# Shaping a minibinder against nicotinamide-nucleotide amidase

An exposed leucine, set beside an arginine on a surface helix, marks this site on nicotinamide-nucleotide amidase from Alphaproteobacteria. Polar, glycine-rich loops lie nearby. All structures and binding effects described here are computed predictions, and none has been measured.

Target sequence: MSLFPQDIISTAEAIIRDFTAAGLMVSTAESCTGGLIAGALTDISGSSAVVDRGFVTYTNSAKMEVLGVQAETLLRFGAVSEETARQMVHGALFRSRAEIAVAVTGIAGPGGGSAEKPVGLVHLAAKSRAGAIIHRKMLYGDIGRSEVRLATIRTALEMVRSLLAA

Starting binder, 86 residues: DSEEEKEMVEIMYRFLKALEKVLKNNNLSPADREKLEKYKKEIKEILKKYKNDEGLDDDDIEYVKKIVPEVFLRFIDDDEDEEEEF

Backbone model:
């Protein structure tokens, strides 16, 4: 019995298998998901060969201190932005031994949204040491806090897989 | 650089908004309140010089780059569920 839906478990299993075969590691930088991406990966037996570390940076100060996100970026663009997600993923790579990192920051709800940044808005970034970087802006909608967080896990794991296959 | 100067001015206006929010906090010590009020006043003075076509000198830029992170690290608490635009 798993803590996660079967589709997430299946994707996480594939990641652990493929990264193990490649001899590569992954790290995570999470805000709105609270560590659940790392949780999904570490739910898989043998994940210690693949998961280097996870960063949970829920506050602006944690993003700055732990991942090196710039105060100026937070002031100009906010914590839920492409610019912040890109800095989070850069920090997650720089401060880990992973080949690939993924970062997420978003508004799971029910509060916190605005017209410009509604509940269900999540920015994700994934980056490799080889230099590839991708960004996704997702508008999952006001579908419930847990459902936004689960959708974010799915997208994050998909992005990790896409960078490994590249 | 004109683009760097514009970015710094945007940062200063957003920082003033952040300071106003922090100063509404009833839990601030008198010393912290005095410090934050001083920062607010000084940023307003720098912006006044800019509006008078004096531009931003290096000392002004260095000052802003020093105090903005300090305020974020010490006084600003942000929850992803309650993201606020500054």

The binder's first and third helices gather around that pair, target Leu75 and Arg76, while its acidic tail reaches into the loops. Each mutant is made from, and compared with, the best binder so far, called the incumbent.

## 1. Position 10

Changing glutamate 10 to isoleucine has a negative predicted effect, so the starting design stays. Binder Glu10 forms a salt bridge with target Arg76, whereas the mutant cannot be placed reliably. Losing the charge pair is a plausible cause.

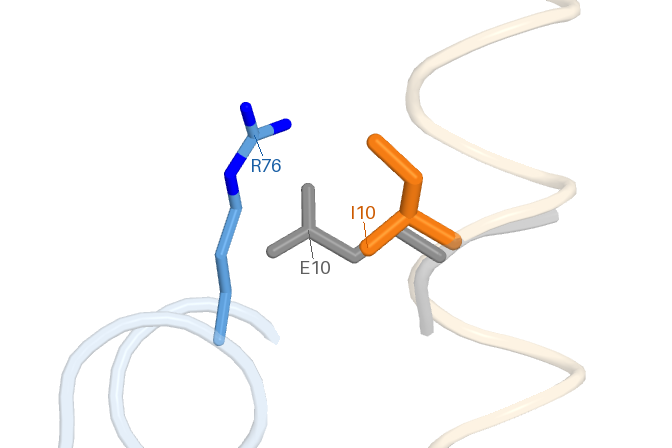
Glutamate 10 to isoleucine near target Arg76, with the old side chain gray, the new one orange and the target blue. These views use one predicted model apiece and draw its polar contacts as dashes; the text goes by what most predictions agree on, which may be fewer bonds.

## 2. Positions 11, 69 and 72

This mutant combines isoleucine 11 to leucine, proline 69 to alanine and phenylalanine 72 to tryptophan. The predicted effect is strongly negative, and it is discarded. In the incumbent, Ile11 lies against target Glu72 and Arg76, Pro69 against target Ala71, and Phe72 among target Asn60, Met64, Ala71, Leu74 and Leu75. The mutant finds no dependable pose. Tryptophan may be too bulky, but its effect is not isolated.

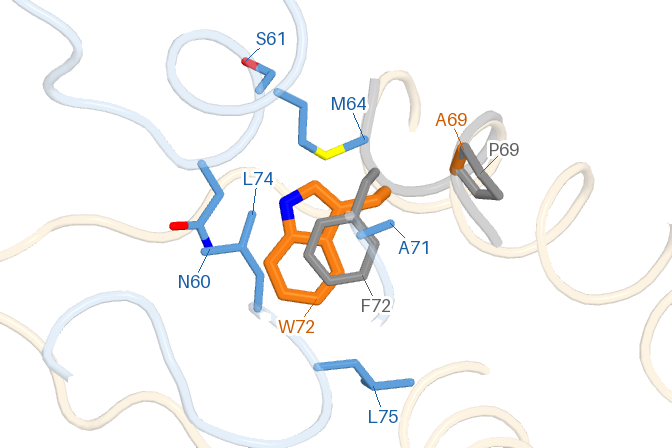
Phenylalanine 72 to tryptophan and proline 69 to alanine, with target Met64, Ala71, Leu74 and Leu75.

## 3. Positions 69, 72 and 84

Proline 69 to arginine, phenylalanine 72 to methionine and glutamate 84 to aspartate have a positive predicted effect, giving a new incumbent. Binder Met72 keeps the ring's hydrophobic partners but leaves target Asn60, which also loses its hydrogen bond from binder Asp78. Binder Arg69 only grazes the target, and position 84 has no lasting contact. Flexible methionine may fit the patch better, though the credit belongs to the whole set.

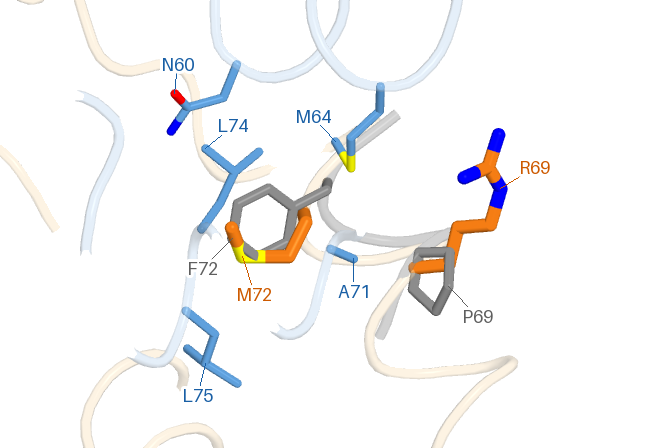
Phenylalanine 72 to methionine and proline 69 to arginine, with target Asn60, Met64, Ala71, Leu74 and Leu75.

## 4. Position 72

For methionine 72 to arginine, the predicted effect is strongly negative, and methionine stays. Packing against target Met64, Ala71, Leu74 and Leu75 gives way to an uncertain placement, probably because this nonpolar patch cannot compensate for burying a charge.

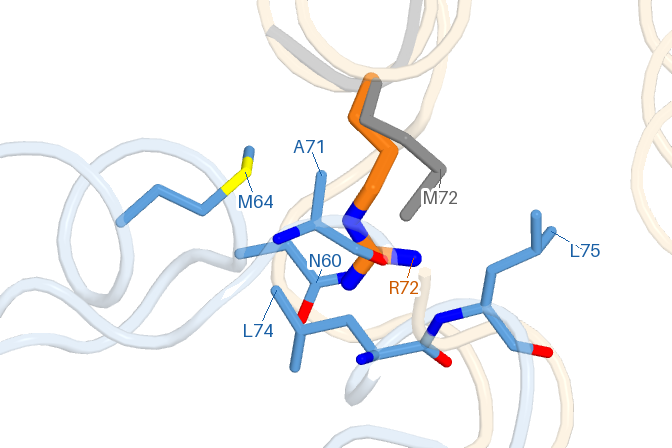
Methionine 72 to arginine, overlaid on the incumbent's pose, with target Met64, Ala71, Leu74 and Leu75.

## 5. Positions 14, 79 and 85

Arginine 14 to methionine, aspartate 79 to glutamate and glutamate 85 to aspartate are neutral in predicted effect and are not kept. Like Arg14, binder Met14 rests on target Leu75 and Arg76, suggesting that a long side chain matters more here than charge. Binder residue 79 still meets target Tyr58, and residue 85 now brushes target Gly78.

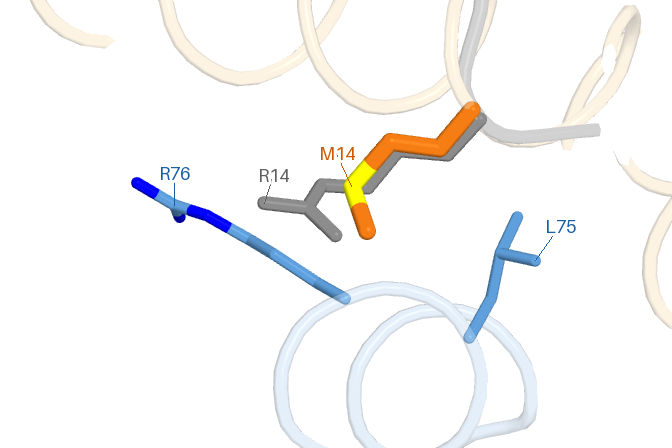
Arginine 14 to methionine beside target Leu75 and Arg76.

## 6. Positions 14, 80 and 81

Arginine 14 to methionine returns with glutamate 80 to histidine and aspartate 81 to valine. The predicted effect is neutral, and the incumbent stands. Packing at position 14 persists, but the tail gives up hydrogen bonds to target Ser31 and Thr105 and salt bridges to target Lys63 and Arg145. These links may add little because water competes for them.

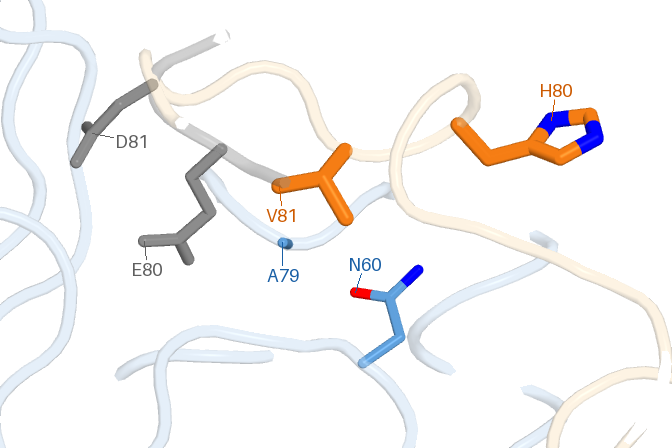
Glutamate 80 to histidine and aspartate 81 to valine near target Asn60 and Ala79, with the old binder overlaid on the new pose.

## 7. Position 65

Lysine 65 to glutamine makes no appreciable predicted difference and is dropped. Both side chains merely skim target Glu72.

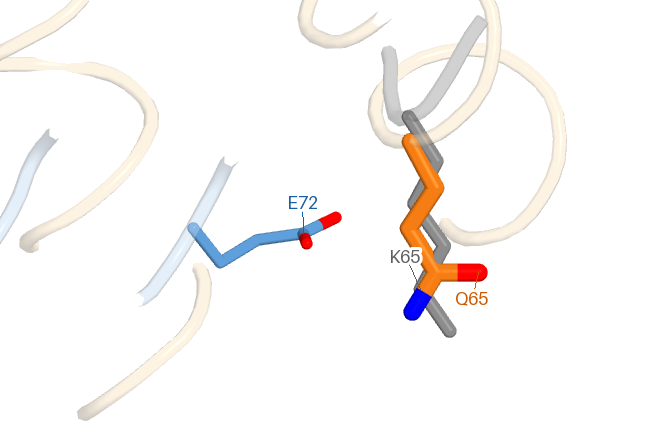
Lysine 65 to glutamine beside target Glu72.

## 8. Positions 15, 78 and 81

Together, phenylalanine 15 to tryptophan, aspartate 78 to tyrosine and aspartate 81 to phenylalanine have a strongly negative predicted effect, and none is kept. The incumbent's Phe15 meets target Leu75, its Asp78 grazes target residues 58 to 60, and its Asp81 pairs with target Arg145. The mutant has no convincing placement. Since mutant 6 tolerates losing that salt bridge, aromatic bulk is the likelier problem.

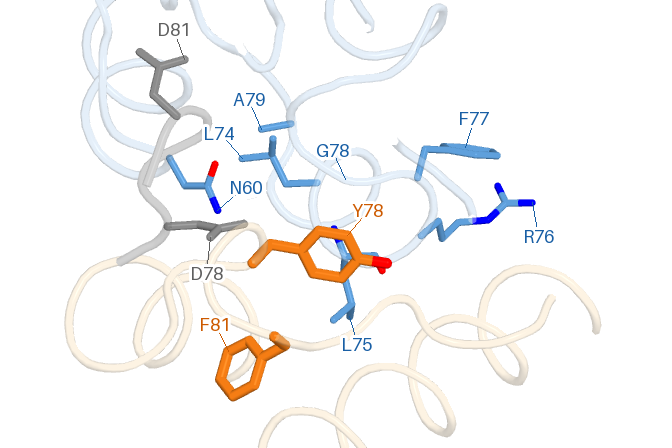
Aspartate 81 to phenylalanine and aspartate 78 to tyrosine, overlaid on the incumbent's pose, with target Asn60 and Leu74 through Ala79.

## 9. Positions 83, 85 and 86

With glutamate 83 to isoleucine, glutamate 85 to arginine and phenylalanine 86 to leucine, the predicted effect is neutral and the incumbent remains. The pose shifts: binder Ile83 settles on target Gly112 and binder Val68 on target Ala71, while residue 86 leaves target Leu75 and residue 85 stays free. Gains and losses may cancel.

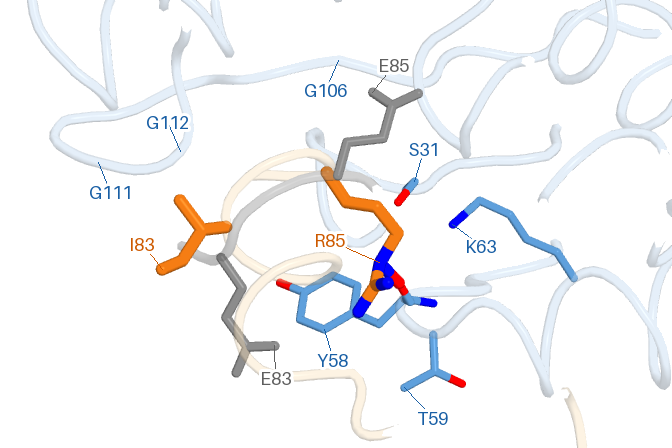
Glutamate 83 to isoleucine and glutamate 85 to arginine, with target Ser31, Tyr58, Gly111 and Gly112.

## 10. Position 15

Phenylalanine 15 to leucine has a positive predicted effect and is carried forward. The residue's own contact with target Leu75 fades, but binder Val68 gains packing against target Ala71 and Glu72. The smaller side chain may let the third helix seat more closely.

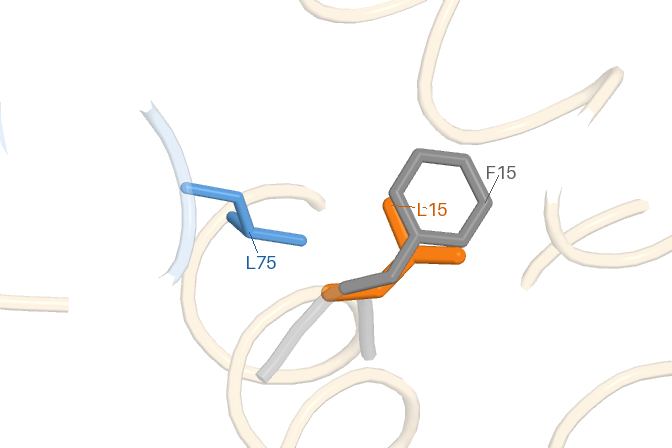
Phenylalanine 15 to leucine beside target Leu75.

## 11. Positions 71, 73 and 77

The substitutions are valine 71 to isoleucine, leucine 73 to methionine and aspartate 77 to glutamine. Their predicted effect is positive, and the mutant becomes the incumbent. Binder residue 71 still lacks a steady partner, and Met73 retains contact with target Ser61, Met64 and Glu65. Where binder Asp77 leans on target Thr59, Gln77 hydrogen-bonds to the backbone of target Asn60 and Ser61 and to the Ser61 side chain. The longer, neutral amide plausibly helps, although it is not tested alone.

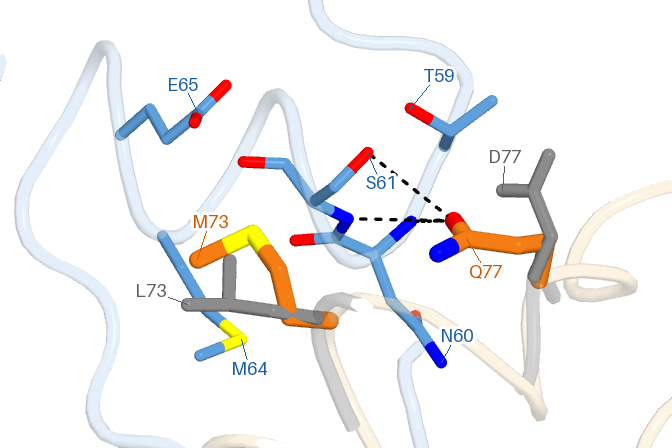
Leucine 73 to methionine and aspartate 77 to glutamine, with target Thr59, Asn60, Ser61, Met64 and Glu65.

## 12. Positions 11, 73 and 80

Isoleucine 11 to phenylalanine, methionine 73 to arginine and glutamate 80 to threonine produce a strongly negative predicted effect and are rejected. No trustworthy pose remains. The incumbent's Ile11 touches target Glu72 and Arg76, its Met73 covers target Met64, and its Glu80 hydrogen-bonds to target Ser31. Position 80 tolerates histidine in mutant 6, so bulk at 11 or charge at 73 seems more suspect.

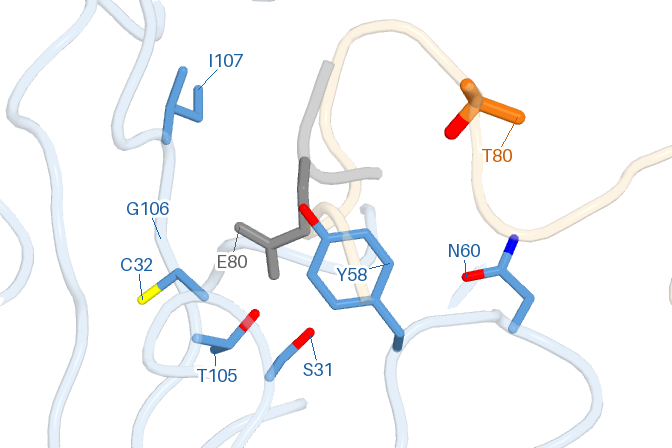
Glutamate 80 to threonine, overlaid on the incumbent's pose, with target Ser31, Cys32 and Tyr58.

## 13. Position 78

Aspartate 78 to histidine is positive in predicted effect and joins the incumbent. The aspartate has no stable partner, whereas histidine lies against target Tyr58 and Thr59. In a shifted pose, binder Gln77 adds a main-chain hydrogen bond with target Asn60, and binder Asp79 engages target Gly78 and the Ala79 backbone. The ring appears to anchor the start of the tail.

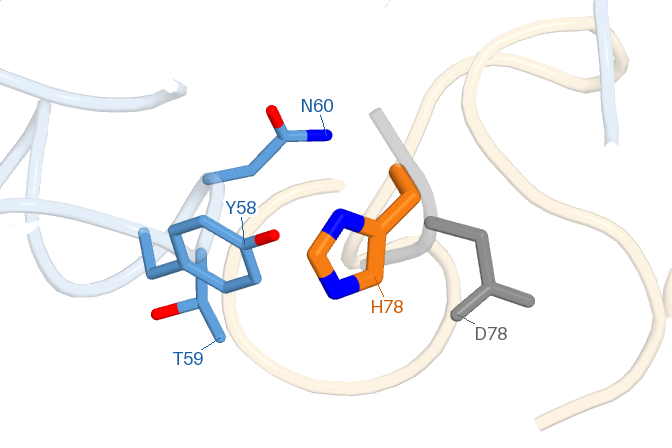
Aspartate 78 to histidine beside target Tyr58, Thr59 and Asn60.

## 14. Positions 7, 69 and 82

For glutamate 7 to isoleucine, arginine 69 to alanine and glutamate 82 to aspartate, the predicted effect is neutral, so the incumbent holds. Binder Ile7 meets target Arg76 without the salt bridge, residue 69 remains marginal, and residue 82 leaves target Val80. The tail also loses contacts with target Gly113, Lys117 and Arg145. The contacts do not explain why this costs so little.

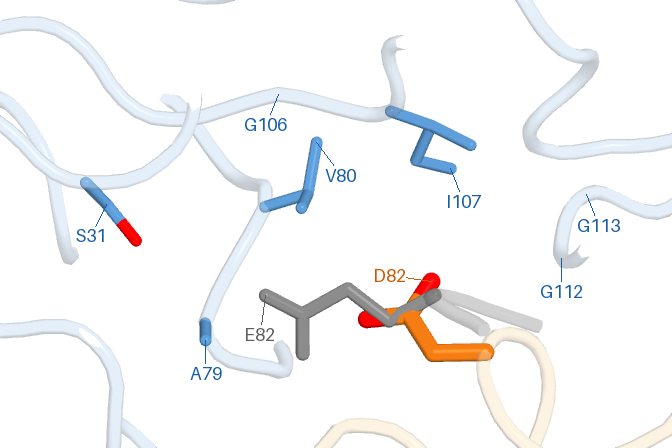
Glutamate 82 to aspartate, with target Val80, Gly112 and Gly113.

## 15. Position 18

Changing alanine 18 to tyrosine gives a negative predicted effect, and alanine is retained. Tyrosine turns a glancing contact with target Leu75 into full packing, joined by binder Ile11 and Leu15. However, binder Arg14 loses its hydrogen bond to the backbone of target Arg76, which may outweigh the added contact.

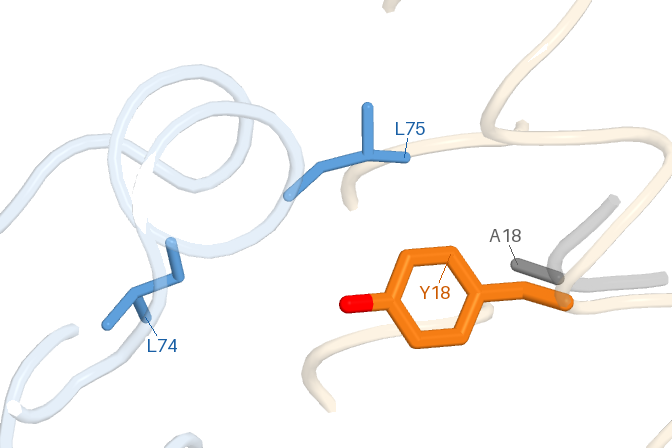
Alanine 18 to tyrosine beside target Leu74 and Leu75.

## 16. Positions 11, 68 and 76

Isoleucine 11 to methionine, valine 68 to alanine and isoleucine 76 to valine have a strongly negative predicted effect and are set aside. Binder Met11 trades target Arg76 for Leu75, while binder Ala68 scarcely reaches the helix that valine covers. Binder residue 76 keeps its backbone hydrogen bond to target Asn60, but the pose moves and the tail loses contacts with target Tyr58, Gly113 and Lys117. Poorer helix packing may unsettle the whole interface.

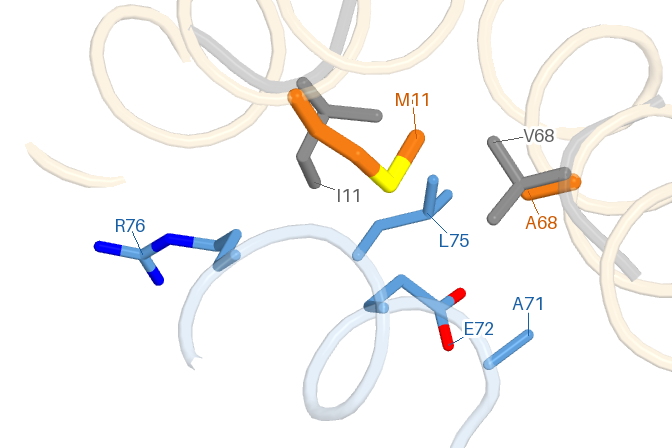
Isoleucine 11 to methionine and valine 68 to alanine, with target Ala71, Glu72, Leu75 and Arg76.

## 17. Position 85

Glutamate 85 to serine has a neutral predicted effect and is not adopted. Neither side chain engages the target consistently.

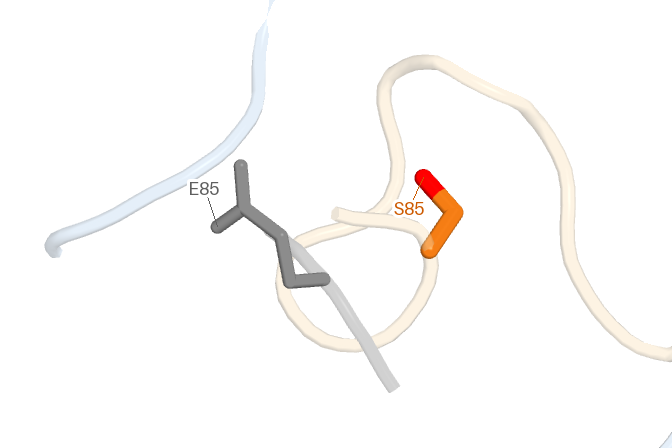
Glutamate 85 to serine, with the old binder overlaid on the new pose and no target residue close enough to draw.

## What the target asks of a binder

The best design is mutant 13, which also inherits the substitutions of mutants 3, 10 and 11. It is predicted to be far better than the start, and its interface is modelled with confidence.

Final sequence: DSEEEKEMVEIMYRLLKALEKVLKNNNLSPADREKLEKYKKEIKEILKKYKNDEGLDDDDIEYVKKIVREIMMRFIQHDEDEEDEF

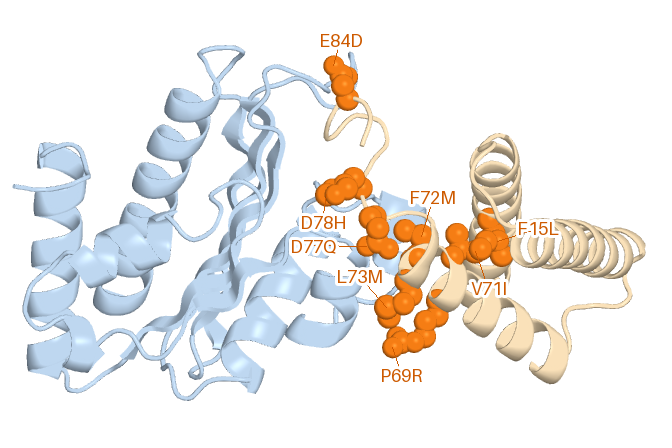
The final complex, with the target pale blue, the binder pale orange and side chains that differ from the start as orange spheres.

The predictions favor medium-sized nonpolar side chains against the target's helices: binder Ile11, Val68, Met72 and Met73 cover the surface around target Met64, Ala71, Leu75 and Arg76. Beside them, leucine is preferred to phenylalanine at binder position 15, and alanine to tyrosine at 18. Target Arg76 is best met by an acid at position 10 and a long side chain at 14.

Where the tail begins, the favored design has an amide at 77 bonding to target Asn60 and Ser61, and histidine at 78 against target Tyr58 and Thr59. The more distant tail tolerates many substitutions, even when salt bridges are lost. The predictions argue against a charge at 72 and, less certainly because the substitutions come in groups, against a charge at 73, a smaller residue at 68, replacing Ile11, or crowding the interface with large aromatic rings.